Fitting a minibinder to a TonB C-terminal domain

This site poses a problem of mixed chemistry: a binder must cover exposed aromatic rings while accommodating the lysine and glutamate side chains among them. The target is a TonB C-terminal domain-containing protein from Flavobacteriaceae, and the binder is a helical protein of 64 residues. All structures and effects on binding described here are computed predictions, not laboratory measurements.

Target sequence: MRNLIYILIITIFFSCNKKSGELDLCGLGVLKPYYLTGLDYKGGMYAIKEKYKQEYIPVKKGKNSGIVKIRFDVNCKGETGNFEFETYNLNYESTTINNSIVNQTVLIARKLNNWIPGTDDDNESINSFKFLAIKVINGEIKEILPK

Starting binder: QILTVSELRELFEERRSKAFWIKQVEKLEEEIEKADGEERKRIKAAYWLAVDLLSKAVDDEDDQ

The two are predicted to dock like this:
Amino acid sequence: MRNLIYILIITIFFSCNKKSGELDLCGLGVLKPYYLTGLDYKGGMYAIKEKYKQEYIPVKKGKNSGIVKIRFDVNCKGETGNFEFETYNLNYESTTINNSIVNQTVLIARKLNNWIPGTDDDNESINSFKFLAIKVINGEIKEILPK
Amino acid sequence: QILTVSELRELFEERRSKAFWIKQVEKLEEEIEKADGEERKRIKAAYWLAVDLLSKAVDDEDDQ
Repeated sequence: MRNLIYILIITIFFSCNKKSGELDLCGLGVLKPYYLTGLDYKGGMYAIKEKYKQEYIPVKKGKNSGIVKIRFDVNCKGETGNFEFETYNLNYESTTINNSIVNQTVLIARKLNNWIPGTDDDNESINSFKFLAIKVINGEIKEILPK
Repeated sequence: QILTVSELRELFEERRSKAFWIKQVEKLEEEIEKADGEERKRIKAAYWLAVDLLSKAVDDEDDQ
């Protein structure tokens, strides 16, 4: 029940327009959080953090401090989709942040393509969802979660 | 009964386990389902913080 409502909430937030490149969820479409499925990335979080380090360009203008929260699904084939983001200030109050920060951090997340699918208790590959939190201070990425 | 952002930060200083934070995340997910309007926005913020705190938490078996 909770997972179905989560899916519905995401659908409502992502617009009424049809999206190209819609992600095919495996099986009955059940999604479980990454910390329950063992979803991994080749090279671990280190590889993800290195991707951000190499590709992110610091932003010196506008509202350039805050947190970009990114959620997305990873299916049983390791393909990603259904990206959602929200932005907060450092006190977790909803806010806007310079669009260049948001666009870059979300684009880098979309380009991550070395996912190792999560598994169920029978070691069958299943669908997961994962979060990234990108903390930016004065245009510089300060922290990426999970560690 | 729903923990605020401030209360979640205080609980994190008490060095709670990953199991504790998983429970908090799941409870907040349930409360989002029941809420609307500004209450829903407040609970979502707490949820996103709880997810961050879960990612920082250490279990006894986290080390290799």

In the starting model, the binder's third helix lies across the target's strands, meeting the rings of Tyr88 and Phe131 and the charges of Lys69, Glu86 and Glu143. Its first helix reaches the target loop bearing Leu90 and Tyr92, and its second meets target Tyr35. Each trial makes one substitution in the working design, the best so far, and is judged against it.

1. Is the Val51 to Ala variant predicted to strengthen or weaken binding? Result: Predicted to weaken it. Val51, on the binder's third helix, rests against target Phe131. The variant has no reliable placement on the target, so its contacts are unknown, but losing two methyl groups probably leaves that ring less well covered. The starting binder remains the working design.

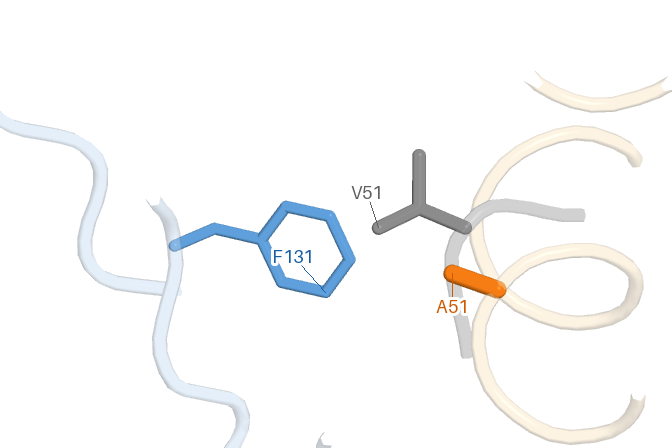
Val51 to Ala beside target Phe131, with the old side chain in gray, the new one in orange and target residues in blue. Here and below, any dashes link polar atoms that lie close in one sampled model; some don't hold up in repeat predictions, and the text doesn't count them.

2. Is predicted binding diminished in the Leu54 to Ile variant? Result: Yes, diminished. Leu54, on the third helix, lies against target Tyr35, and with isoleucine the binding arrangement becomes uncertain. Isoleucine has the same volume but branches nearer the backbone, which may suit both the helix and the ring less well. Leu54 stays.

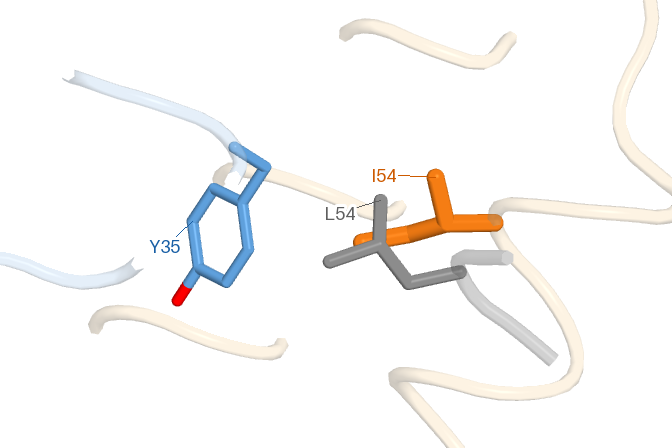
Leu54 to Ile beside target Tyr35.

3. Is this binder improved by changing Trp48 to Val? Result: It appears not; predicted binding worsens. From the third helix, Trp48 touches target Lys69, Arg71, Tyr88, Tyr92 and Phe131. It also hydrogen-bonds to Glu86 and, through its backbone, to Lys69. The variant cannot be placed with confidence, plausibly because short, branched valine cannot span this aromatic and charged patch. Trp48 is retained.

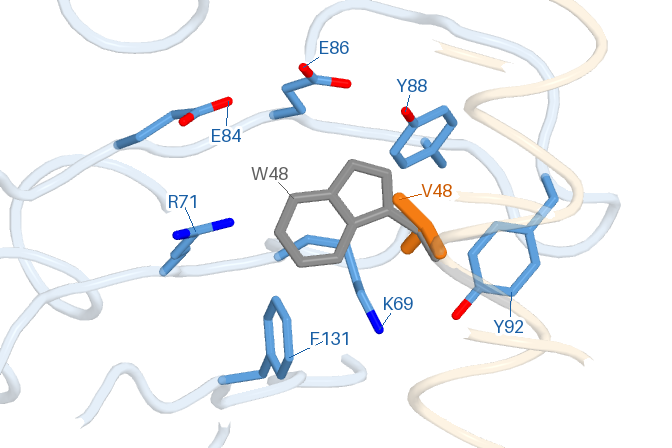
Trp48 to Val, overlaid on the earlier pose, among target residues including Lys69, Glu86, Tyr88, Tyr92 and Phe131.

4. Would the Tyr47 to His variant hurt the binder's grip on the target? Result: Yes, it is expected to weaken binding. Tyr47, on the third helix, shares target Phe131 with binder Val51. No dependable complex emerges with histidine, whose smaller, more polar ring may be a poorer partner for phenylalanine. The substitution is dropped.

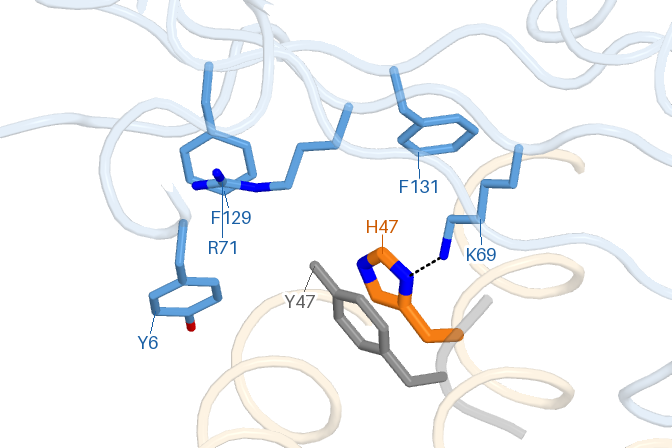
Tyr47 to His, with target residues including Arg71, Phe129 and Phe131.

5. For predicted binding, is the Leu49 to Trp variant an upgrade or a downgrade? Result: A downgrade. Leu49, on the third helix, sits against Tyr92 in the target loop. The variant's position is unresolved, but a rigid indole may be too bulky for the space that leucine occupies. The working design keeps leucine.

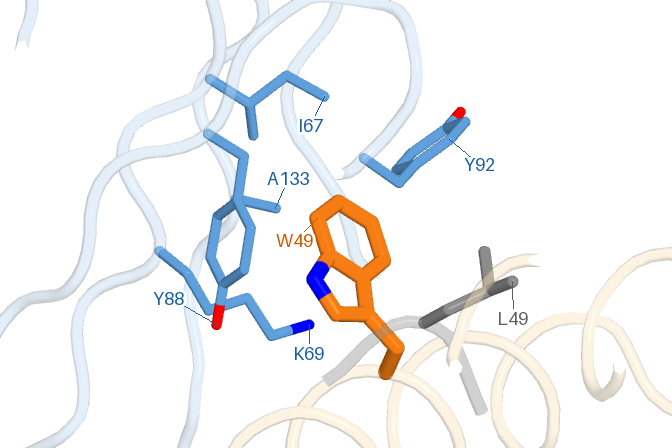
Leu49 to Trp, with target residues including Lys69, Tyr88 and Tyr92.

6. For the Ala45 to Tyr variant, in which direction does binding move, if at all? Result: Downward: predicted binding deteriorates. Ala45, on the third helix, only grazes target Tyr88 and Tyr92. With tyrosine the model finds no convincing fit, suggesting that light contact here does not mean room for another ring. The substitution is not kept.

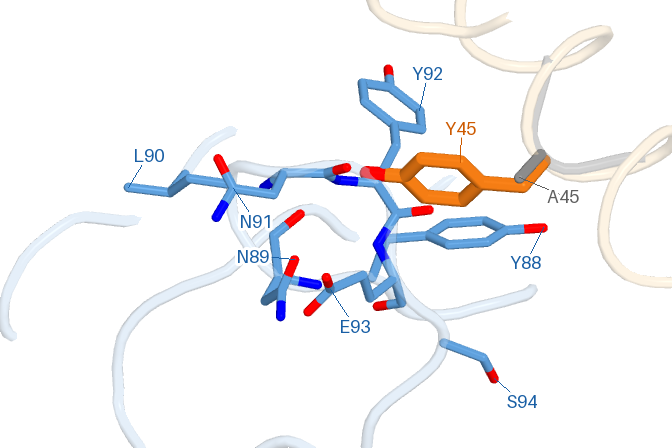
Ala45 to Tyr, overlaid on the earlier pose, beside target residues Tyr88 through Ser94.

7. Is the Val5 to Lys variant predicted to strengthen or weaken binding? Result: Predicted to weaken it. Val5, on the first helix, gives target Tyr92 a small nonpolar partner. Lysine is long, flexible and charged, and may fit poorly where compact valine sits, though the variant's contacts cannot be established. Valine stays.

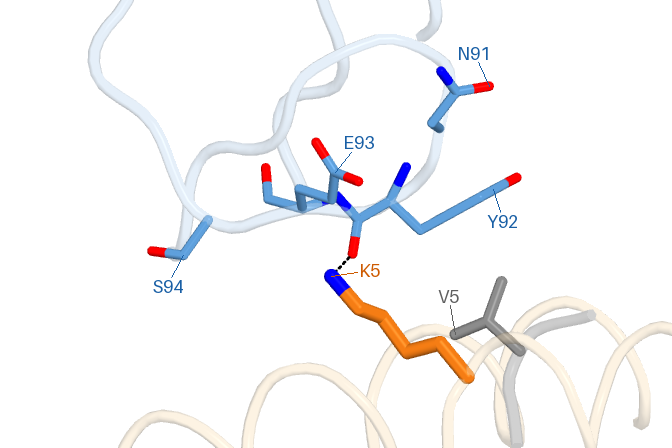
Val5 to Lys beside target Asn91, Tyr92, Glu93 and Ser94.

8. Is modelled binding diminished in the Leu49 to Pro variant? Result: Yes, diminished. The substitution removes the leucine that meets target Tyr92, and the binder has no clear seat. Proline lacks the backbone NH needed for helical hydrogen bonding, so it may also distort the helix that carries most of the interface. Leu49 remains.

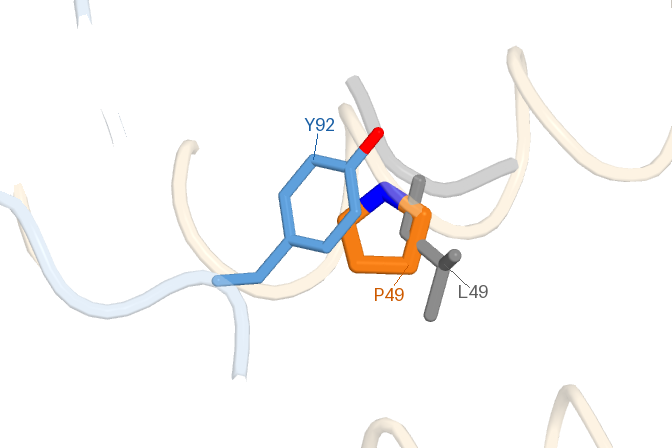
Leu49 to Pro, overlaid on the earlier pose, beside target Tyr92.

9. Is this binder improved by changing Leu54 to Phe? Result: It appears not; computed binding worsens. Phenylalanine could in principle stack on target Tyr35, leucine's partner, but no trustworthy arrangement supports that. Taken with the isoleucine result, this suggests that leucine's shape matters beyond its nonpolar character. The working design is unchanged.

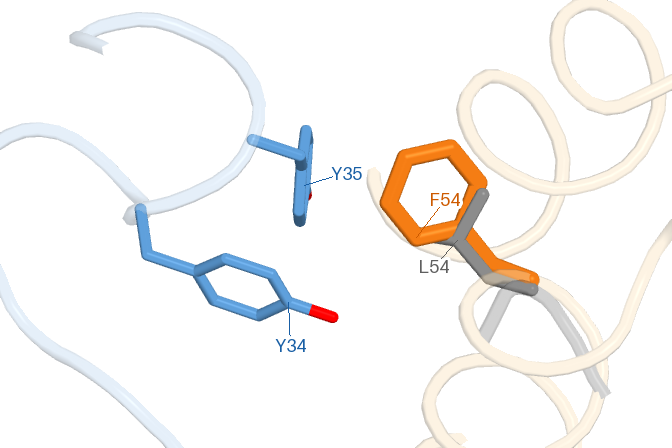
Leu54 to Phe, overlaid on the earlier pose, beside target Tyr34 and Tyr35.

10. Would the Val5 to Leu variant hurt the binder's grip? Result: Yes, it is predicted to loosen it. Leucine preserves the nonpolar character of the valine against target Tyr92, yet leaves the docking uncertain. Since lysine also loses ground, added length may be the shared difficulty. Val5 is kept.

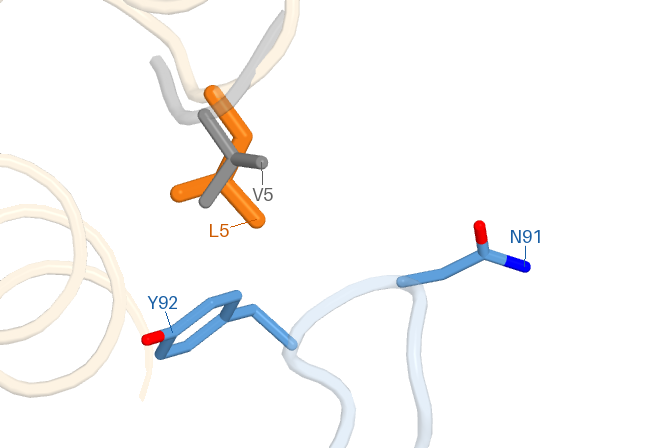
Val5 to Leu, overlaid on the earlier pose, beside target Asn91 and Tyr92.

11. For predicted binding, is the Ser55 to Lys variant an upgrade or a downgrade? Result: A downgrade. Ser55, late in the third helix, nestles against target Pro146. Lysine might crowd that spot or bring positive charge too near target Lys147, but the modelled complex is too uncertain to tell. Serine remains.

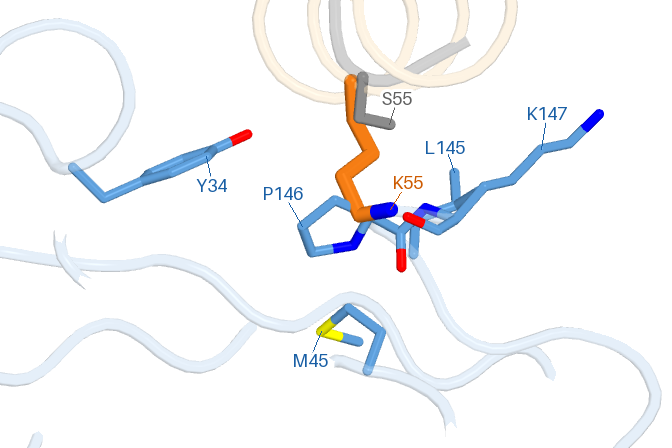
Ser55 to Lys, overlaid on the earlier pose, with target residues including Leu145, Pro146 and Lys147.

12. For the Ile22 to Leu variant, which way does binding shift, if at all? Result: Downward: modelled binding deteriorates. Ile22 reaches from the second helix to target Tyr35, and the leucine variant has no well-defined placement. As at binder position 54, merely moving a branch may spoil the fit against this ring. Ile22 stays.

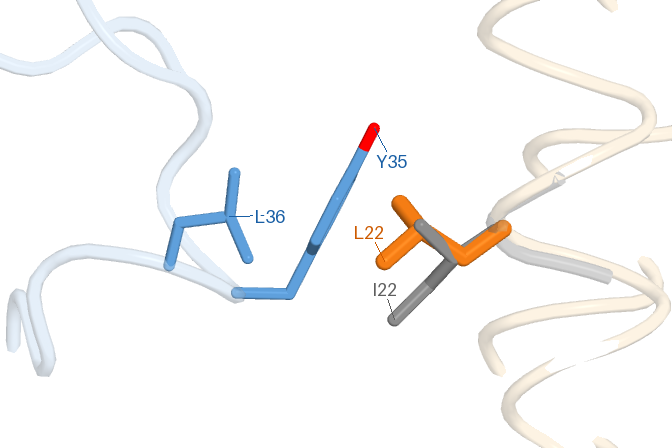
Ile22 to Leu, overlaid on the earlier pose, beside target Tyr35 and Leu36.

13. Is the Glu30 to Met variant predicted to strengthen or weaken binding? Result: Predicted to weaken it. Glu30, on the second helix, has no consistent contact with the target, yet exchanging its charge for a nonpolar side chain leaves the complex in doubt. The contacts do not explain this result. Glutamate is retained.

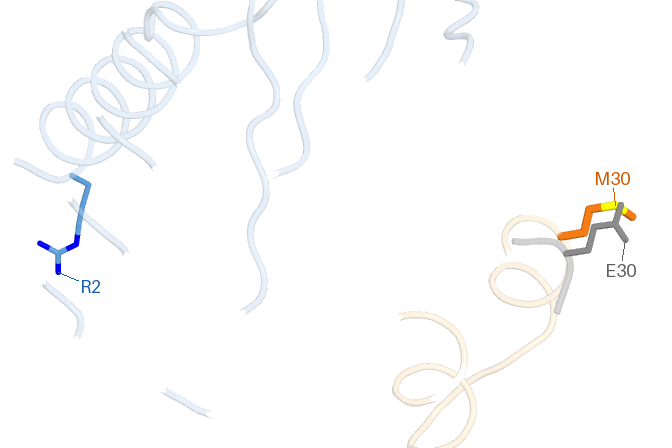
Glu30 to Met, shown with target Arg2.

14. Is predicted binding diminished in the Ala45 to Gly variant? Result: No; it is enhanced. Glycine, like alanine, only brushes target Tyr88 and Tyr92, while binder Trp48 loses the hydrogen bond from its backbone to target Lys69. These contacts do not account for the gain. Glycine usually costs a helix some stability, but removing the methyl group may ease a tight approach to the two rings. The Gly45 variant becomes the working design.

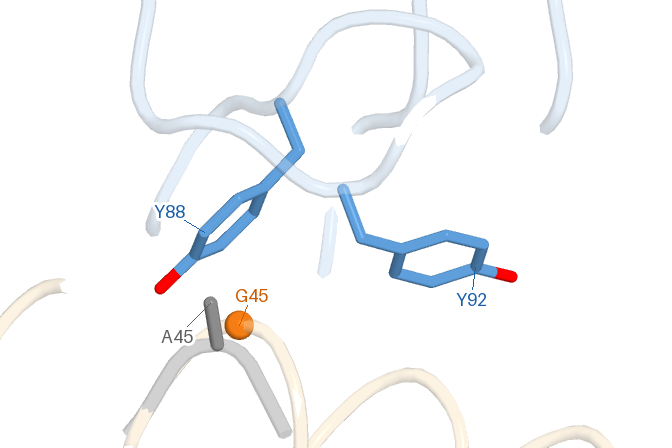
Ala45 to Gly beside target Tyr88 and Tyr92.

15. Is this binder improved by changing Val5 to Gln? Result: It appears not; predicted binding worsens sharply. In the working design, Val5 now only skims target Asn91 and Tyr92, so its contacts hardly explain so large a loss. The variant cannot be positioned reliably. Glutamine, like lysine and leucine, is longer than valine, which again suggests a need for compactness. Val5 stays.

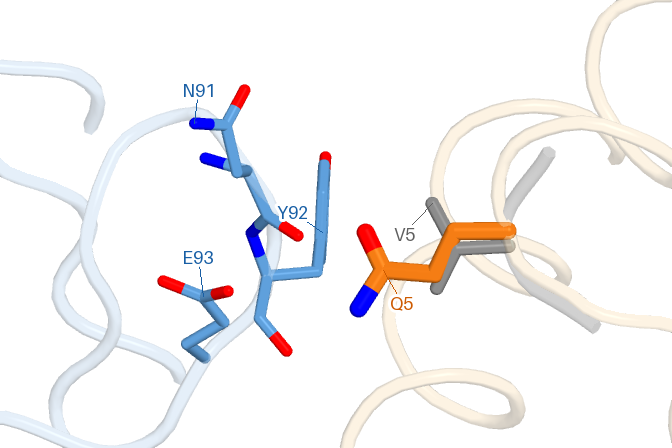
Val5 to Gln, overlaid on the earlier pose, beside target Asn91, Tyr92 and Glu93.

16. Would the Gly45 to Phe variant hurt the binder's grip? Result: Yes, it is expected to weaken binding greatly. Gly45 lightly touches target Tyr88 and Tyr92, and with phenylalanine no credible complex is found. Glycine beats alanine here while both aromatic replacements lose, consistent with bulk holding the helix away from the target. Gly45 is carried forward.

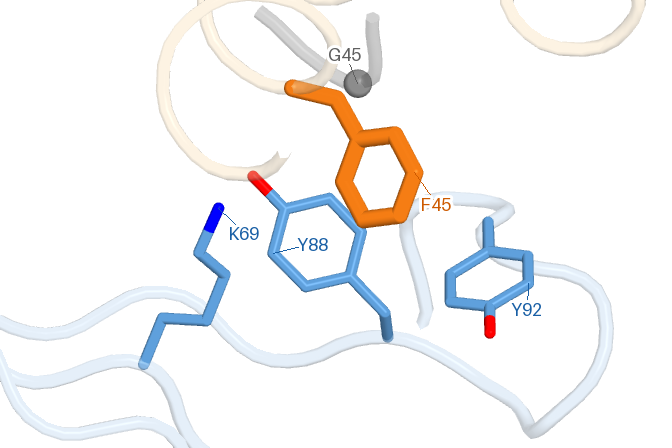
Gly45 to Phe, with target Lys69, Tyr88 and Tyr92.

17. For predicted binding, is the Arg9 to Met variant an upgrade or a downgrade? Result: A large downgrade. Arg9, on the first helix, hydrogen-bonds to the backbone of target Leu90. Methionine's side chain cannot donate that bond, and the variant's placement is unsettled. The arginine probably helps tether this helix to the target loop, and it stays.

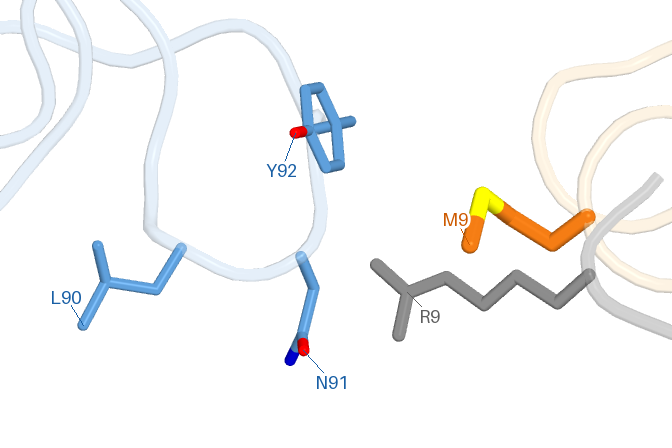
Arg9 to Met beside target Leu90, Asn91 and Tyr92.

18. For the Trp48 to His variant, in which direction does binding move, if at all? Result: Upward: predicted binding improves greatly. In the working design, Trp48 lies against target Lys69, Tyr88, Tyr92 and Phe131 and hydrogen-bonds to Glu86. Histidine keeps those packing partners, gives up the Glu86 bond and regains the hydrogen bond from its own backbone to Lys69. A smaller ring may let the helix settle more comfortably while still offering the flat face that valine lacks. His48 joins the working design.

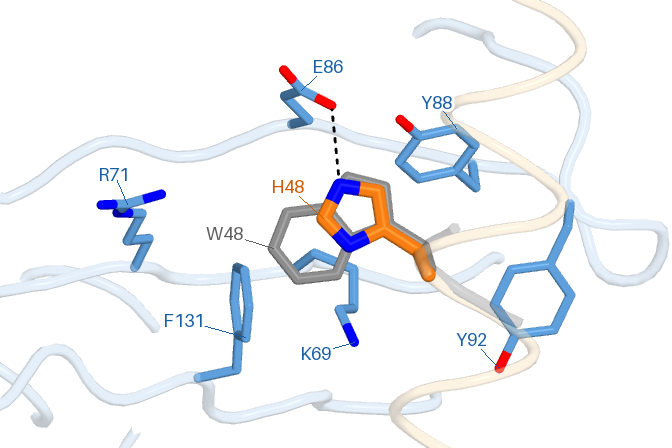
Trp48 to His among target Lys69, Arg71, Glu86, Tyr88, Tyr92 and Phe131.

The best design overall combines Ala45 to Gly with Trp48 to His. It is predicted to bind far better than the starting binder, and its interface is modelled with confidence. His48 is tested only alongside Gly45, so its benefit may depend on that neighbour.

Final binder: QILTVSELRELFEERRSKAFWIKQVEKLEEEIEKADGEERKRIKGAYHLAVDLLSKAVDDEDDQ

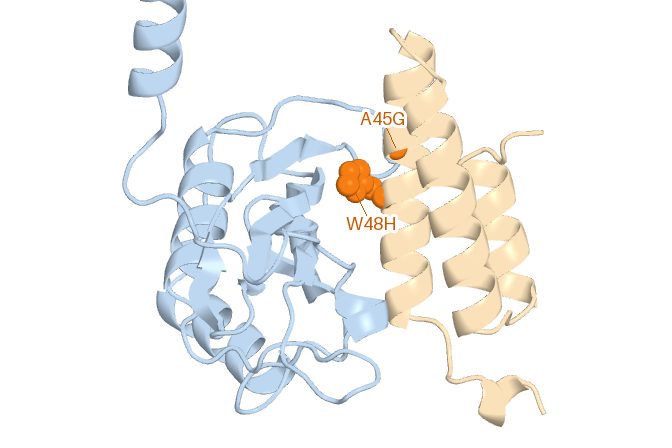
The whole final complex, with the target in pale blue, the binder in pale orange and the substituted positions, Gly45 and His48, as orange spheres.

The predictions favor a binder whose third helix fits the target's aromatic patch without excess bulk: glycine at position 45 and a compact histidine ring at 48. Around these, binder Tyr47 and Val51 cover target Phe131, binder Leu49 meets target Tyr92, and binder Ile22 and Leu54 share target Tyr35, with Ile22 also reaching Leu36. Small residues, Val5 and Ser55, are preferred to the longer ones tried.

Among polar contacts, the predictions favor binder Arg9 for its bond to the target's Leu90 backbone. Binder Lys44, Asp52 and Lys56 form modelled salt bridges with target Glu86, Lys69 and Glu143 respectively, and Asp52 also hydrogen-bonds to target Tyr92, although no trial tests these binder positions. The predictions argue against aromatic bulk at 45, tryptophan or proline at 49, valine at 48, smaller side chains at 47 and 51, and methionine at 9 or 30. Beside target Tyr35, even exchanging leucine and isoleucine is predicted to cost binding.